Target, a cysteine proteinase inhibitor from Sesamum: MCISKIGGAPYPVEVTPEINDLGRFAVDEYNKKENTLLEFKEVYSAEKQLVNGFNYFLTLEAANEGKNNLYEATVFVTWEDNAKQLTAFKIVKARPGDIYPVEIDLGRFVVEEHNK

Starting antibody Fv, heavy and light variable domains: VH: QVQLVQSGAEVKKPGASVKVSCKASGYSFTFRGIHWVRQAPGQGLEWMGTIIPVNGNTNYAQKFQGRVSMTRDTSTSTVYMELSSLRYEDTAVYYCARGDIFRDRYFGGLRINASPYWGQGTLVTVSS VL: QSVLTQPASVSGSPGQSITISCTGTSSDVGNLYSVSWYQQHPGKAPKLMIYEVSQRPSGVSSRFSGSKSGNTASLTISGLQAEDEADYYCFSLTSNNILVFGGGTKLTVL

Predicted starting complex, target first:
């Protein structure tokens, strides 16, 4: 019998060394998939969601050619093998009402990076 | 070991200005905010404003708008709070506190929220 | 007047549980989704006890718990001890990135 209906809203978790390892995994996987050279720096916040496994929603910093940006990443971790999968990765864009304005990416003209 | 170390106590006359520093160490300074909070003798905590080091953007409490200026020096990982046109009621302990990134699912966006890391406080006394 | 209202004081005996309330008086604080709680002993900087409604930082006793219902957040201290005697402040984001403290609650342990 499958209990795949388990789920809930994401809830915050403390950024531990294990959470930073998930951030590093996310950046490494993105680099492989997109053939890029982002340099992972740290995870700033993390949320955990019970699904059929766990989703981790990470806000992290990585450097792109020496320029530091914020990214949002989603890593899915399975129940059985503790296997990890990067399911989303995108640069943080400023939105109306954000405390982080458009120029937070320091490059002024960050090329749009969208989900594929 | 995150540390916030503030400049020493000051005594000022009414109408003067004061500039308090807060040197951060032990973490990446760029994207975390710094709150300034004051507490007059026998009174509660009062948020004055927040600065984000990466670009120097600030939000100030309306009460202090026009009298407060927050700046940063990224080369020394230091933030500054300057309060002008001092009055007797500005006598208080002034704290800096690190603010952490908060994903705000209610109002949306990334915000700066509470963090456990505070400076030691700086007493500013306004007296004739 | 603060947009976050706390009782001026509460008291309890050792071993009891007590609850300190923090009520939002403006839609600008929403339903207190972001609320934090600080403990402050005389002469010391505030200590973060609860963040994001119910999350406890490392090193904070499990005797401290946070919750909310509607526009009221609550800090509950179980197994009350003498060292819990302090001032307690709620702290919240608003819709326009202004932050606010409640007026504070003095907890007395009798």
């Amino acid at each position: 019998m499958c209990i795949s209906k388990i789920g809930g809203a994401p809830y915050p978790v403390e950024v531990t060394p294990e959470i930073n390892d998930l951030g590093r995994f996310a950046v490494d996987e993105y680099n492989k998939k997109e053939n890029t050279l982002l340099e992972f720096k740290e995870v700033y916040s993390a949320e955990k969601q019970l699904v059929n496994g766990f989703n981790y929603f990470l806000t992290l910093e990585a450097a792109n050619e020496g320029k530091n940006n914020l990214y949002e990443a989603t890593v899915f971790v399975t129940w059985e093998d503790n296997a990890k999968q990067l399911t989303a990765f995108k640069i943080v864009k400023a939105r109306p009402g954000d405390i982080y304005p458009v120029e937070i990416d320091l490059g002024r003209f960050v090329v749009e990076e969208h989900n594929k | 070991q995150v540390q916030l170390v503030q400049s020493g106590a000051e005594v000022k006359k009414p109408g003067a200005s004061v500039k308090v520093s807060c040197k951060a160490s032990g973490y990446s300074f760029t994207f975390r905010g710094i709150h300034w909070v004051r507490q007059a003798p026998g009174q509660g905590l009062e948020w004055m404003g927040t600065i984000i080091p990466v670009n120097g953007n600030t939000n100030y409490a309306q009460k202090f708008q026009g009298r407060v200026s927050m700046t940063r020096d990224t080369s020394t990982s230091t933030v500054y709070m300057e309060l002008s046109s001092l009055r007797y009621e500005d006598t208080a302990v002034y704290y800096c506190a690190r603010g952490d990134i908060f994903r705000d699912r209610y109002f949306g966006g990334l915000r700066i929220n509470a963090s456990p890391y505070w400076g030691q406080g700086t007493l500013v006394t306004v007296s004739s | 007047q603060s947009v976050l209202t706390q009782p001026a004081s509460v008291s309890g005996s050792p071993g009891q549980s007590i609850t300190i309330s923090c009520t939002g008086t403006s839609s600008d604080v929403g339903n207190l989704y972001s609320v934090s709680w600080y403990q402050q002993h005389p002469g010391k900087a505030p200590k973060l006890m609860i963040y994001e409604v119910s999350q406890r930082p490392s090193g904070v006793s499990s005797r401290f718990s946070g919750s909310k219902s509607g526009n009221t957040a609550s800090l509950t201290i179980s197994g009350l001890q003498a060292e819990d005697e302090a001032d307690y402040y709620c702290f919240s984001l608003t819709s326009n990135n202004i932050l606010v403290f409640g007026g504070g609650t003095k907890l007395t342990v009798l």

The site is a sheet face bearing Y44, L70 and the acidic E42, E47, E61 and E72, flanked by loop residues P10 to E14 and V92 to P101. Antibody residues are marked heavy or light and numbered sequentially along each chain; unmarked residues are the target's. All structures and binding effects here are computed, not measured, and may be mistaken. Each trial modifies the reference, the best design so far, and is judged against it.

Trial 1 is heavy F31→G in CDR-H1. The phenylalanine lies against Y44, E61, N68, N69 and L70, and its backbone hydrogen-bonds to Y100. The mutation is predicted to impair binding severely. No reliable pose emerges, probably because glycine leaves that broad patch uncovered and loosens the loop.

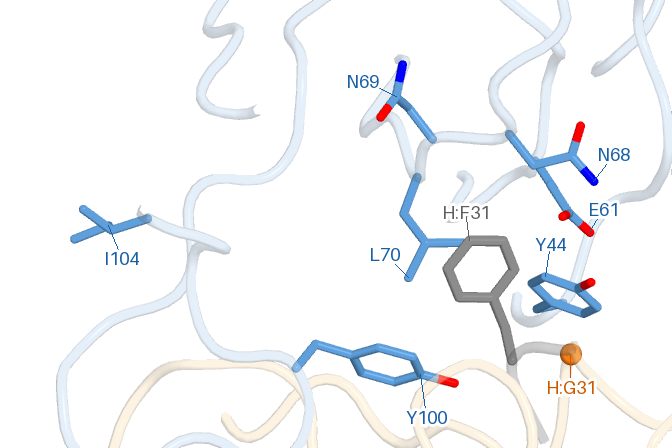
Heavy F31→G near Y44, E61 and L70, with the old side chain gray, the new residue orange and target residues blue. Dashes in these pictures mark polar contacts in a single prediction; the description keeps to bonds found in a majority of the models.

Trial 2, heavy R32→Y, replaces an arginine that salt-bridges E42 and rests on Y44. Predicted binding diminishes sharply, and the antibody cannot be placed with confidence. Tyrosine could still stack on a ring, but it has no positive charge for E42, which may be the decisive loss.

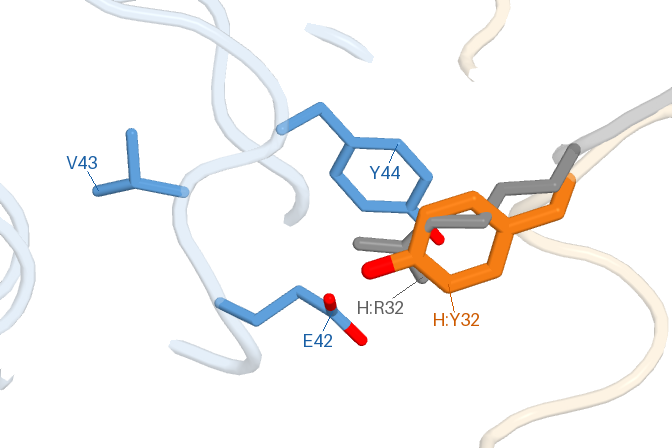
Heavy R32→Y, overlaid on the reference pose beside E42, V43 and Y44.

Trial 3 combines heavy I52→V + N55→D + P116→F. In CDR-H2, the isoleucine touches I99 and Y100 and the asparagine touches P101; the CDR-H3 proline has no stable contact. The set is predicted to improve binding and becomes the reference. None of the new residues holds a steady contact, and heavy I101 leaves L70, so the contacts do not explain the gain.

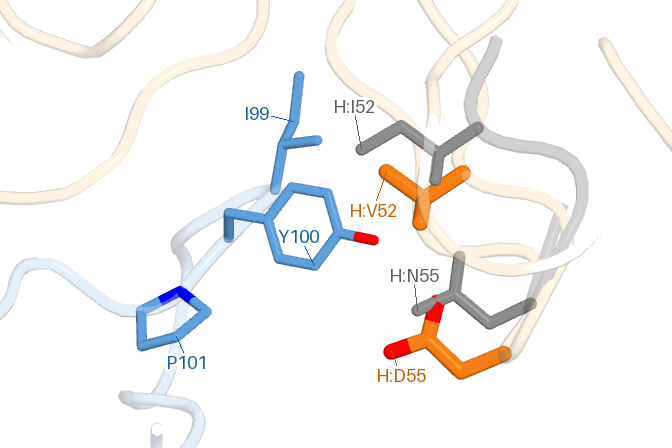
Heavy I52→V + N55→D with I99, Y100 and P101.

Trial 4 makes heavy I101→F + R105→F + light Y51→M. In CDR-H3, the isoleucine meets Y44 and bonds through its backbone to S45, while the arginine pairs with E47. The framework tyrosine grazes E14. A large drop in binding is predicted. In a shifted pose, heavy F101 meets Y44 and Y100, heavy F105 lies on P10 and E47, and light M51 still grazes E14. The lost salt bridge is one plausible cause.

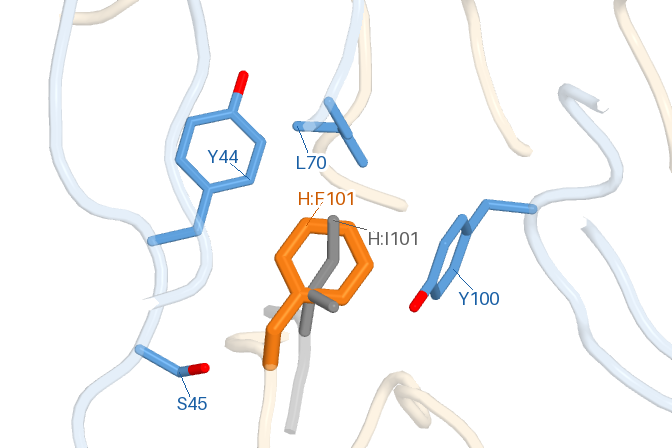
Heavy I101→F among Y44, S45, L70 and Y100.

Trial 5 is heavy F31→L + light Y51→S + S54→A. The phenylalanine covers Y44 and the patch around L70, the tyrosine skims E14, and the serine has no lasting contact. Together they are predicted to diminish binding greatly. The pose moves, and heavy L31 keeps the rest of the patch but misses Y44; neither light residue engages. Leucine may be too small here, though it is not tested alone.

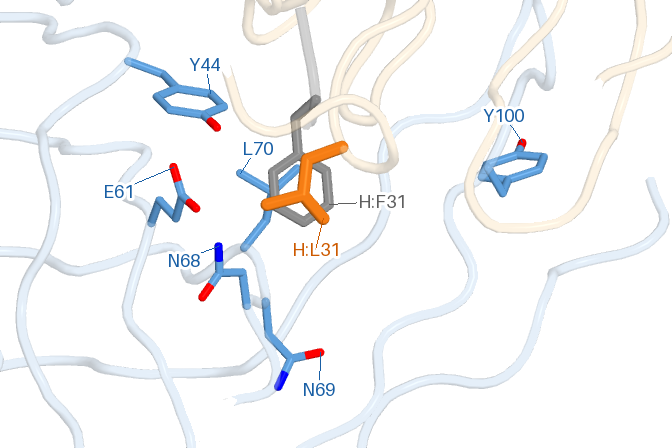
Heavy F31→L with Y44, E61, N68, N69 and L70.

Trial 6, heavy N113→S, alters a CDR-H3 residue with no steady target contact. It is predicted to boost binding and is carried forward. The serine also stays off the target, but heavy R103 and R105 now pack against E47, and light S58 hydrogen-bonds to E14. The smaller side chain may let the loop settle better.

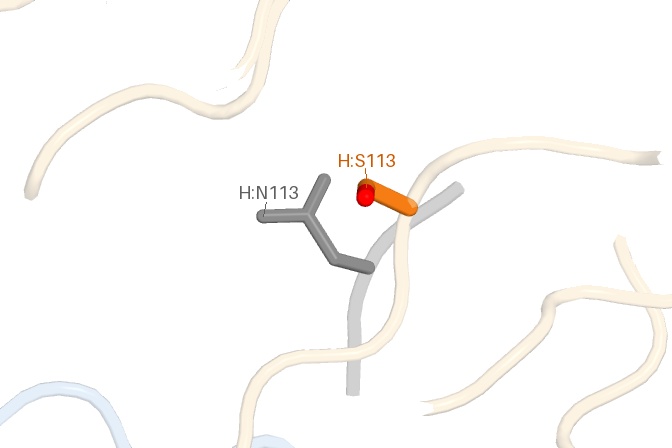
Heavy N113→S, with no target residue close enough to draw.

Trial 7 is light P57→G, at a CDR-L2 proline that only brushes E14. The prediction is much weaker binding. Glycine makes no stable contact, the pose shifts, and CDR-H3 loses packing on P96 and E47 and a backbone bond to G97. Proline's rigidity may matter more than its contact.

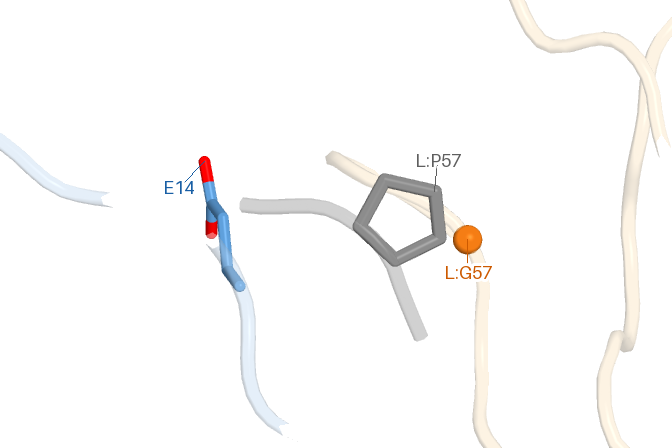
Light P57→G beside E14.

Trial 8 brings together heavy R32→G + R105→P + L110→F. The first arginine engages E42, V43 and Y44, and the second P10 and E47. The leucine touches T59 and V92 and bonds backbone to backbone with G97. This combination is predicted to impair binding heavily, and it yields no dependable pose. Removing two salt bridges could suffice, so the phenylalanine's effect is unknown.

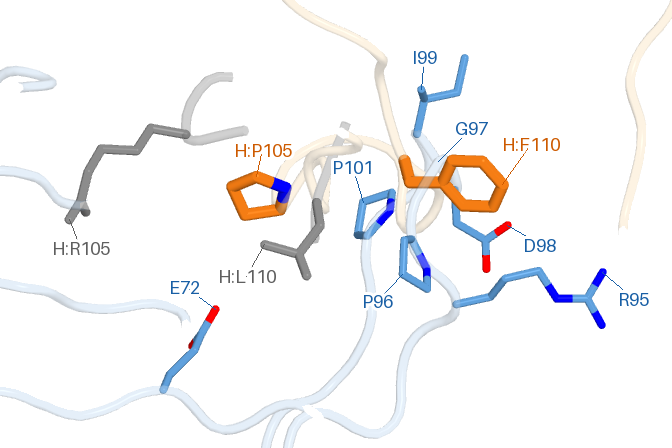
Heavy L110→F + R105→P, overlaid on the reference pose near E72 and the R95 to P101 stretch.

Trial 9 takes heavy I101→F alone, where isoleucine sits against Y44 and P96. Binding is predicted to diminish steeply. The ring reaches Y44 and L70, but the pose changes: heavy F31 leaves P96, and heavy R103 and R105 stop packing on E47. The space seems fitted to isoleucine's shape, which may also bear on trial 4.

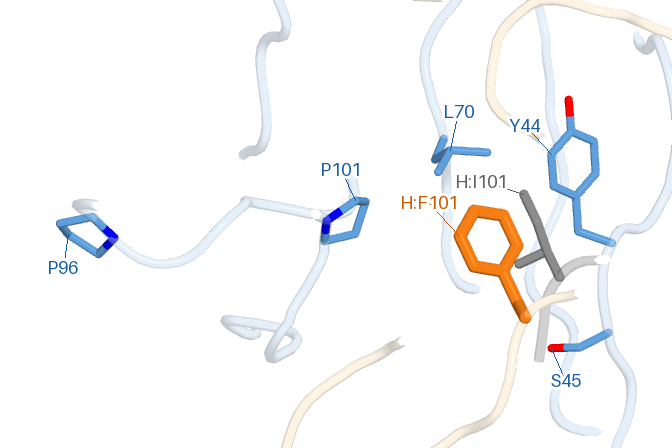
Heavy I101→F with Y44, L70 and P96.

Trial 10 is heavy S28→N + I101→V + light N97→S. The CDR-H1 serine hydrogen-bonds to E42, Y44 and E61, and the isoleucine contacts Y44 and P96. The CDR-L3 asparagine bonds to the G97 backbone and touches I99. The three are predicted to impair binding. As the pose shifts, heavy N28 bonds only to E42, heavy V101 trades P96 for A94 and a backbone bond to S45, and light S97 barely reaches the loop. Lost hydrogen bonds probably contribute.

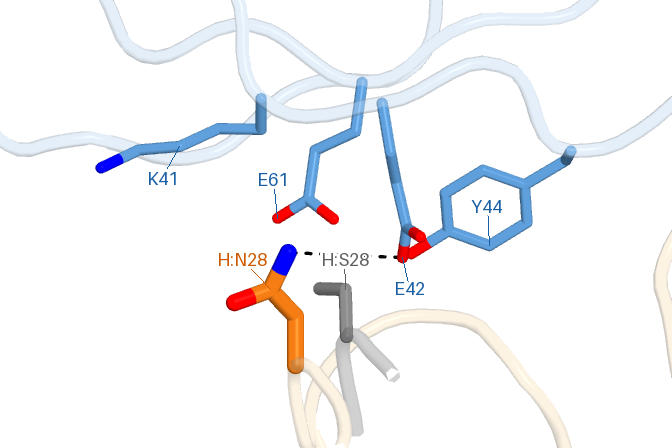
Heavy S28→N with E42, Y44 and E61.

Trial 11 makes heavy V54→K + D55→N + G109→R. Of the old residues, only the aspartate reaches the target, lightly, at R95. Predicted binding diminishes. Heavy K54 grazes N68, heavy N55 has no steady partner, and heavy R109 salt-bridges D98 but sits near the like-charged R95. The pose shifts and packing on P96 is lost. Added positive charge or bulk may suit this loop poorly.

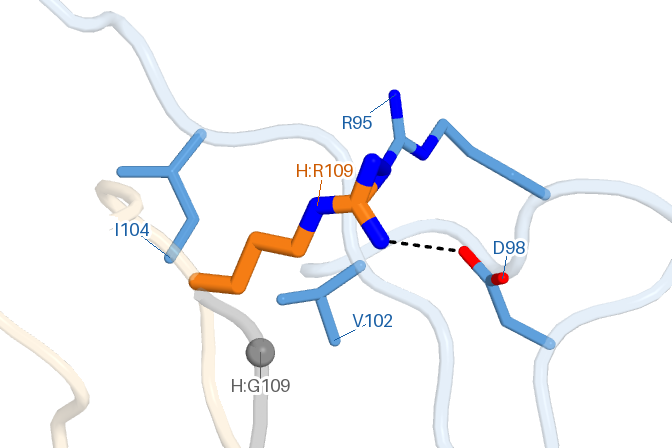
Heavy G109→R near R95 and D98.

Trial 12, heavy I34→M + P53→A + light V29→I, changes three CDR residues without stable target contacts. Binding is predicted to improve, and this design is the new reference. The replacements make no steady contacts either. Better support for the loops is conceivable, but the contacts offer no explanation.

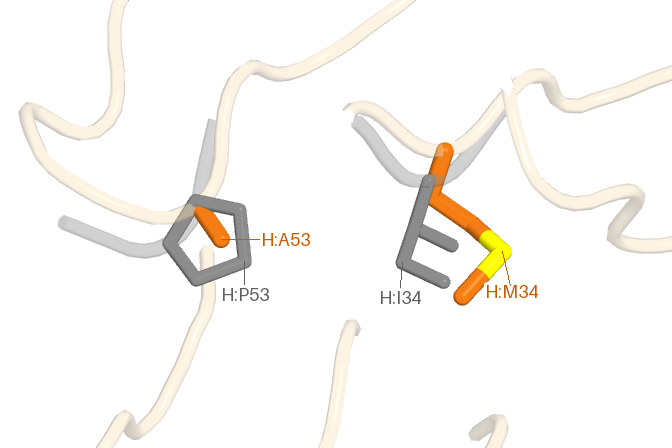
Heavy I34→M + P53→A, with no target residue within drawing range.

Trial 13 is heavy R105→P + G108→N + light Q55→N. The arginine holds P10 and E47, the glycine skims D98 to Y100, and the glutamine rests on P12. These are predicted to impair binding markedly. Light N55 keeps P12, but heavy P105 loses both partners and heavy N108 only grazes V102 and I104. The shifted pose also gives up contacts with R95, G97 and I99. Losing the E47 salt bridge and reshaping CDR-H3 are both likely costs.

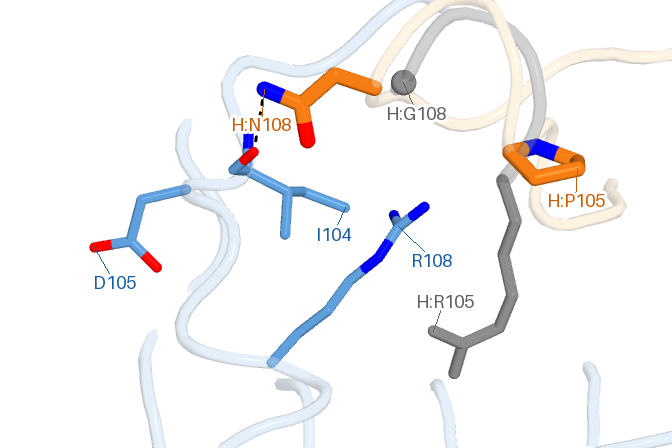
Heavy G108→N + R105→P near I104, D105 and R108, with the old antibody overlaid on the new pose.

Trial 14 adds one methyl group with heavy G109→A, where glycine lightly touches A94, D98 and I99. It is predicted to diminish binding. Alanine packs on P101 and heavy I112 gains Y100, but the pose moves, breaking the salt bridge from heavy D55 to R95 and packing on P96 and I99. With trial 11, this suggests that the loop needs glycine's small size or backbone freedom.

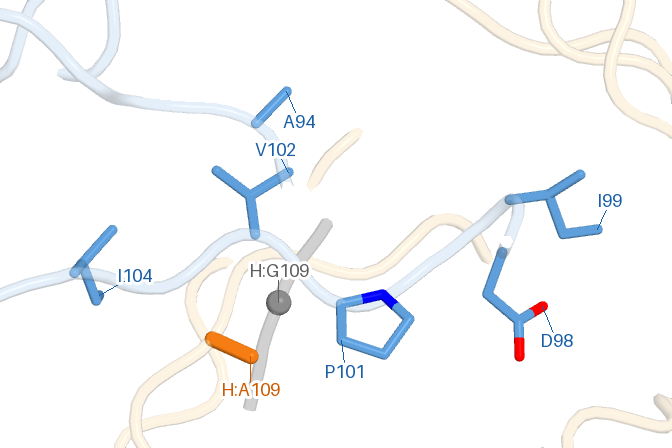
Heavy G109→A among A94, D98, I99 and P101.

Trial 15 combines heavy F31→W + I101→L + F102→A. The first phenylalanine spans Y44, E61, N68, N69, L70 and P96, the isoleucine touches Y44, and the second phenylalanine brushes S45. A major loss of binding is predicted. In an altered pose, heavy W31 retains only Y44, E61 and L70, while heavy L101 still meets Y44 and heavy A102 still brushes S45. The larger ring may fit worse, though the other mutations could share the cost.

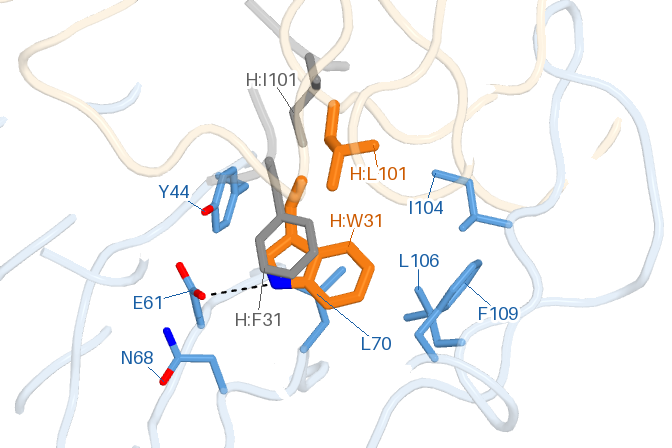
Heavy F31→W + I101→L with Y44, E61, N68 and L70.

Trial 16 is heavy R105→V alone, removing the arginine that lies along P10 and salt-bridges E47. This is predicted to impair binding drastically. No credible pose is found. Like phenylalanine and proline, valine cannot pair with E47, which points to a need for a long, positive side chain.

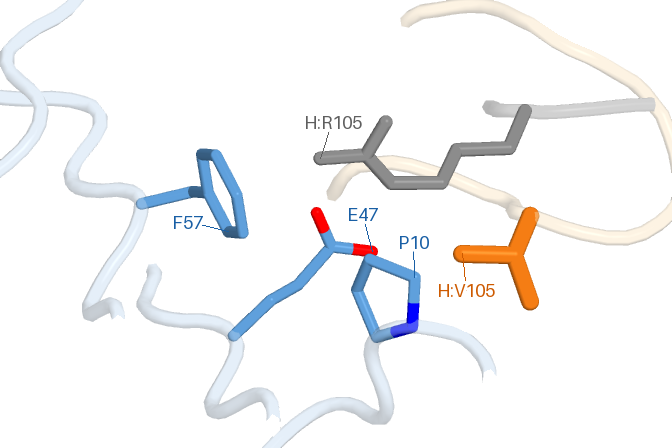
Heavy R105→V, overlaid on the reference pose with P10, E47 and F57.

Trial 17 is heavy F31→Q + R32→A + V52→M. The phenylalanine covers its patch around Y44, the arginine pairs with E42, and the valine now touches P96. Predicted binding diminishes greatly, with no trustworthy pose. Losing both the ring and the charge from CDR-H1 probably accounts for it, leaving methionine's role unresolved.

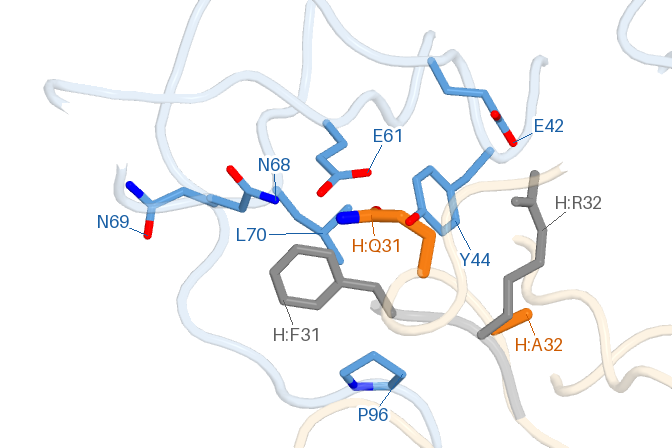
Heavy F31→Q + R32→A, overlaid on the reference pose with E42, Y44, L70 and P96.

The best design is the reference from trial 12, which has a confidently modelled interface and is predicted to bind far better than the start. It carries heavy I34→M + I52→V + P53→A + N55→D + N113→S + P116→F + light V29→I.

Final sequence: VH: QVQLVQSGAEVKKPGASVKVSCKASGYSFTFRGMHWVRQAPGQGLEWMGTIVAVDGNTNYAQKFQGRVSMTRDTSTSTVYMELSSLRYEDTAVYYCARGDIFRDRYFGGLRISASFYWGQGTLVTVSS VL: QSVLTQPASVSGSPGQSITISCTGTSSDIGNLYSVSWYQQHPGKAPKLMIYEVSQRPSGVSSRFSGSKSGNTASLTISGLQAEDEADYYCFSLTSNNILVFGGGTKLTVL

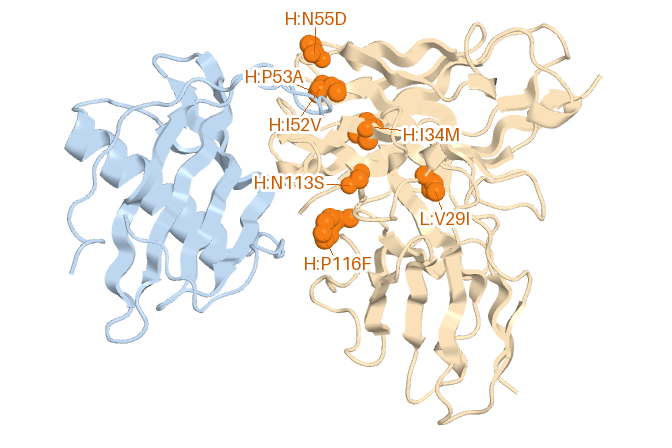
The final complex, target pale blue and antibody pale orange, with side chains that differ from the start as orange spheres.

The predictions favor an antibody that covers the Y44 patch and pairs with the glutamates around it. That means phenylalanine at heavy 31, isoleucine at heavy 101, and arginines at heavy 32 for E42 and heavy 105 for E47, each supported by a single mutation. Heavy R103 pairs with E72 but is untested, and the small heavy S28 hydrogen-bonds to E42, Y44 and E61.

Along the R95 to Y100 loop, the favored model places acidic heavy D55 against R95, nonpolar heavy V52, L110 and I112 on P96, and light N97 at the G97 backbone, with glycine kept at heavy 109. CDR-L2 meets P12 and E14, and appears to need light P57.

The predictions argue against neutralizing heavy R32 or R105, resizing heavy F31 or I101, adding a side chain at heavy 109, or loosening CDR-L2 with glycine. The predicted gains come instead from the edge of the interface and from residues with no direct contact, and only heavy N113→S can be credited on its own.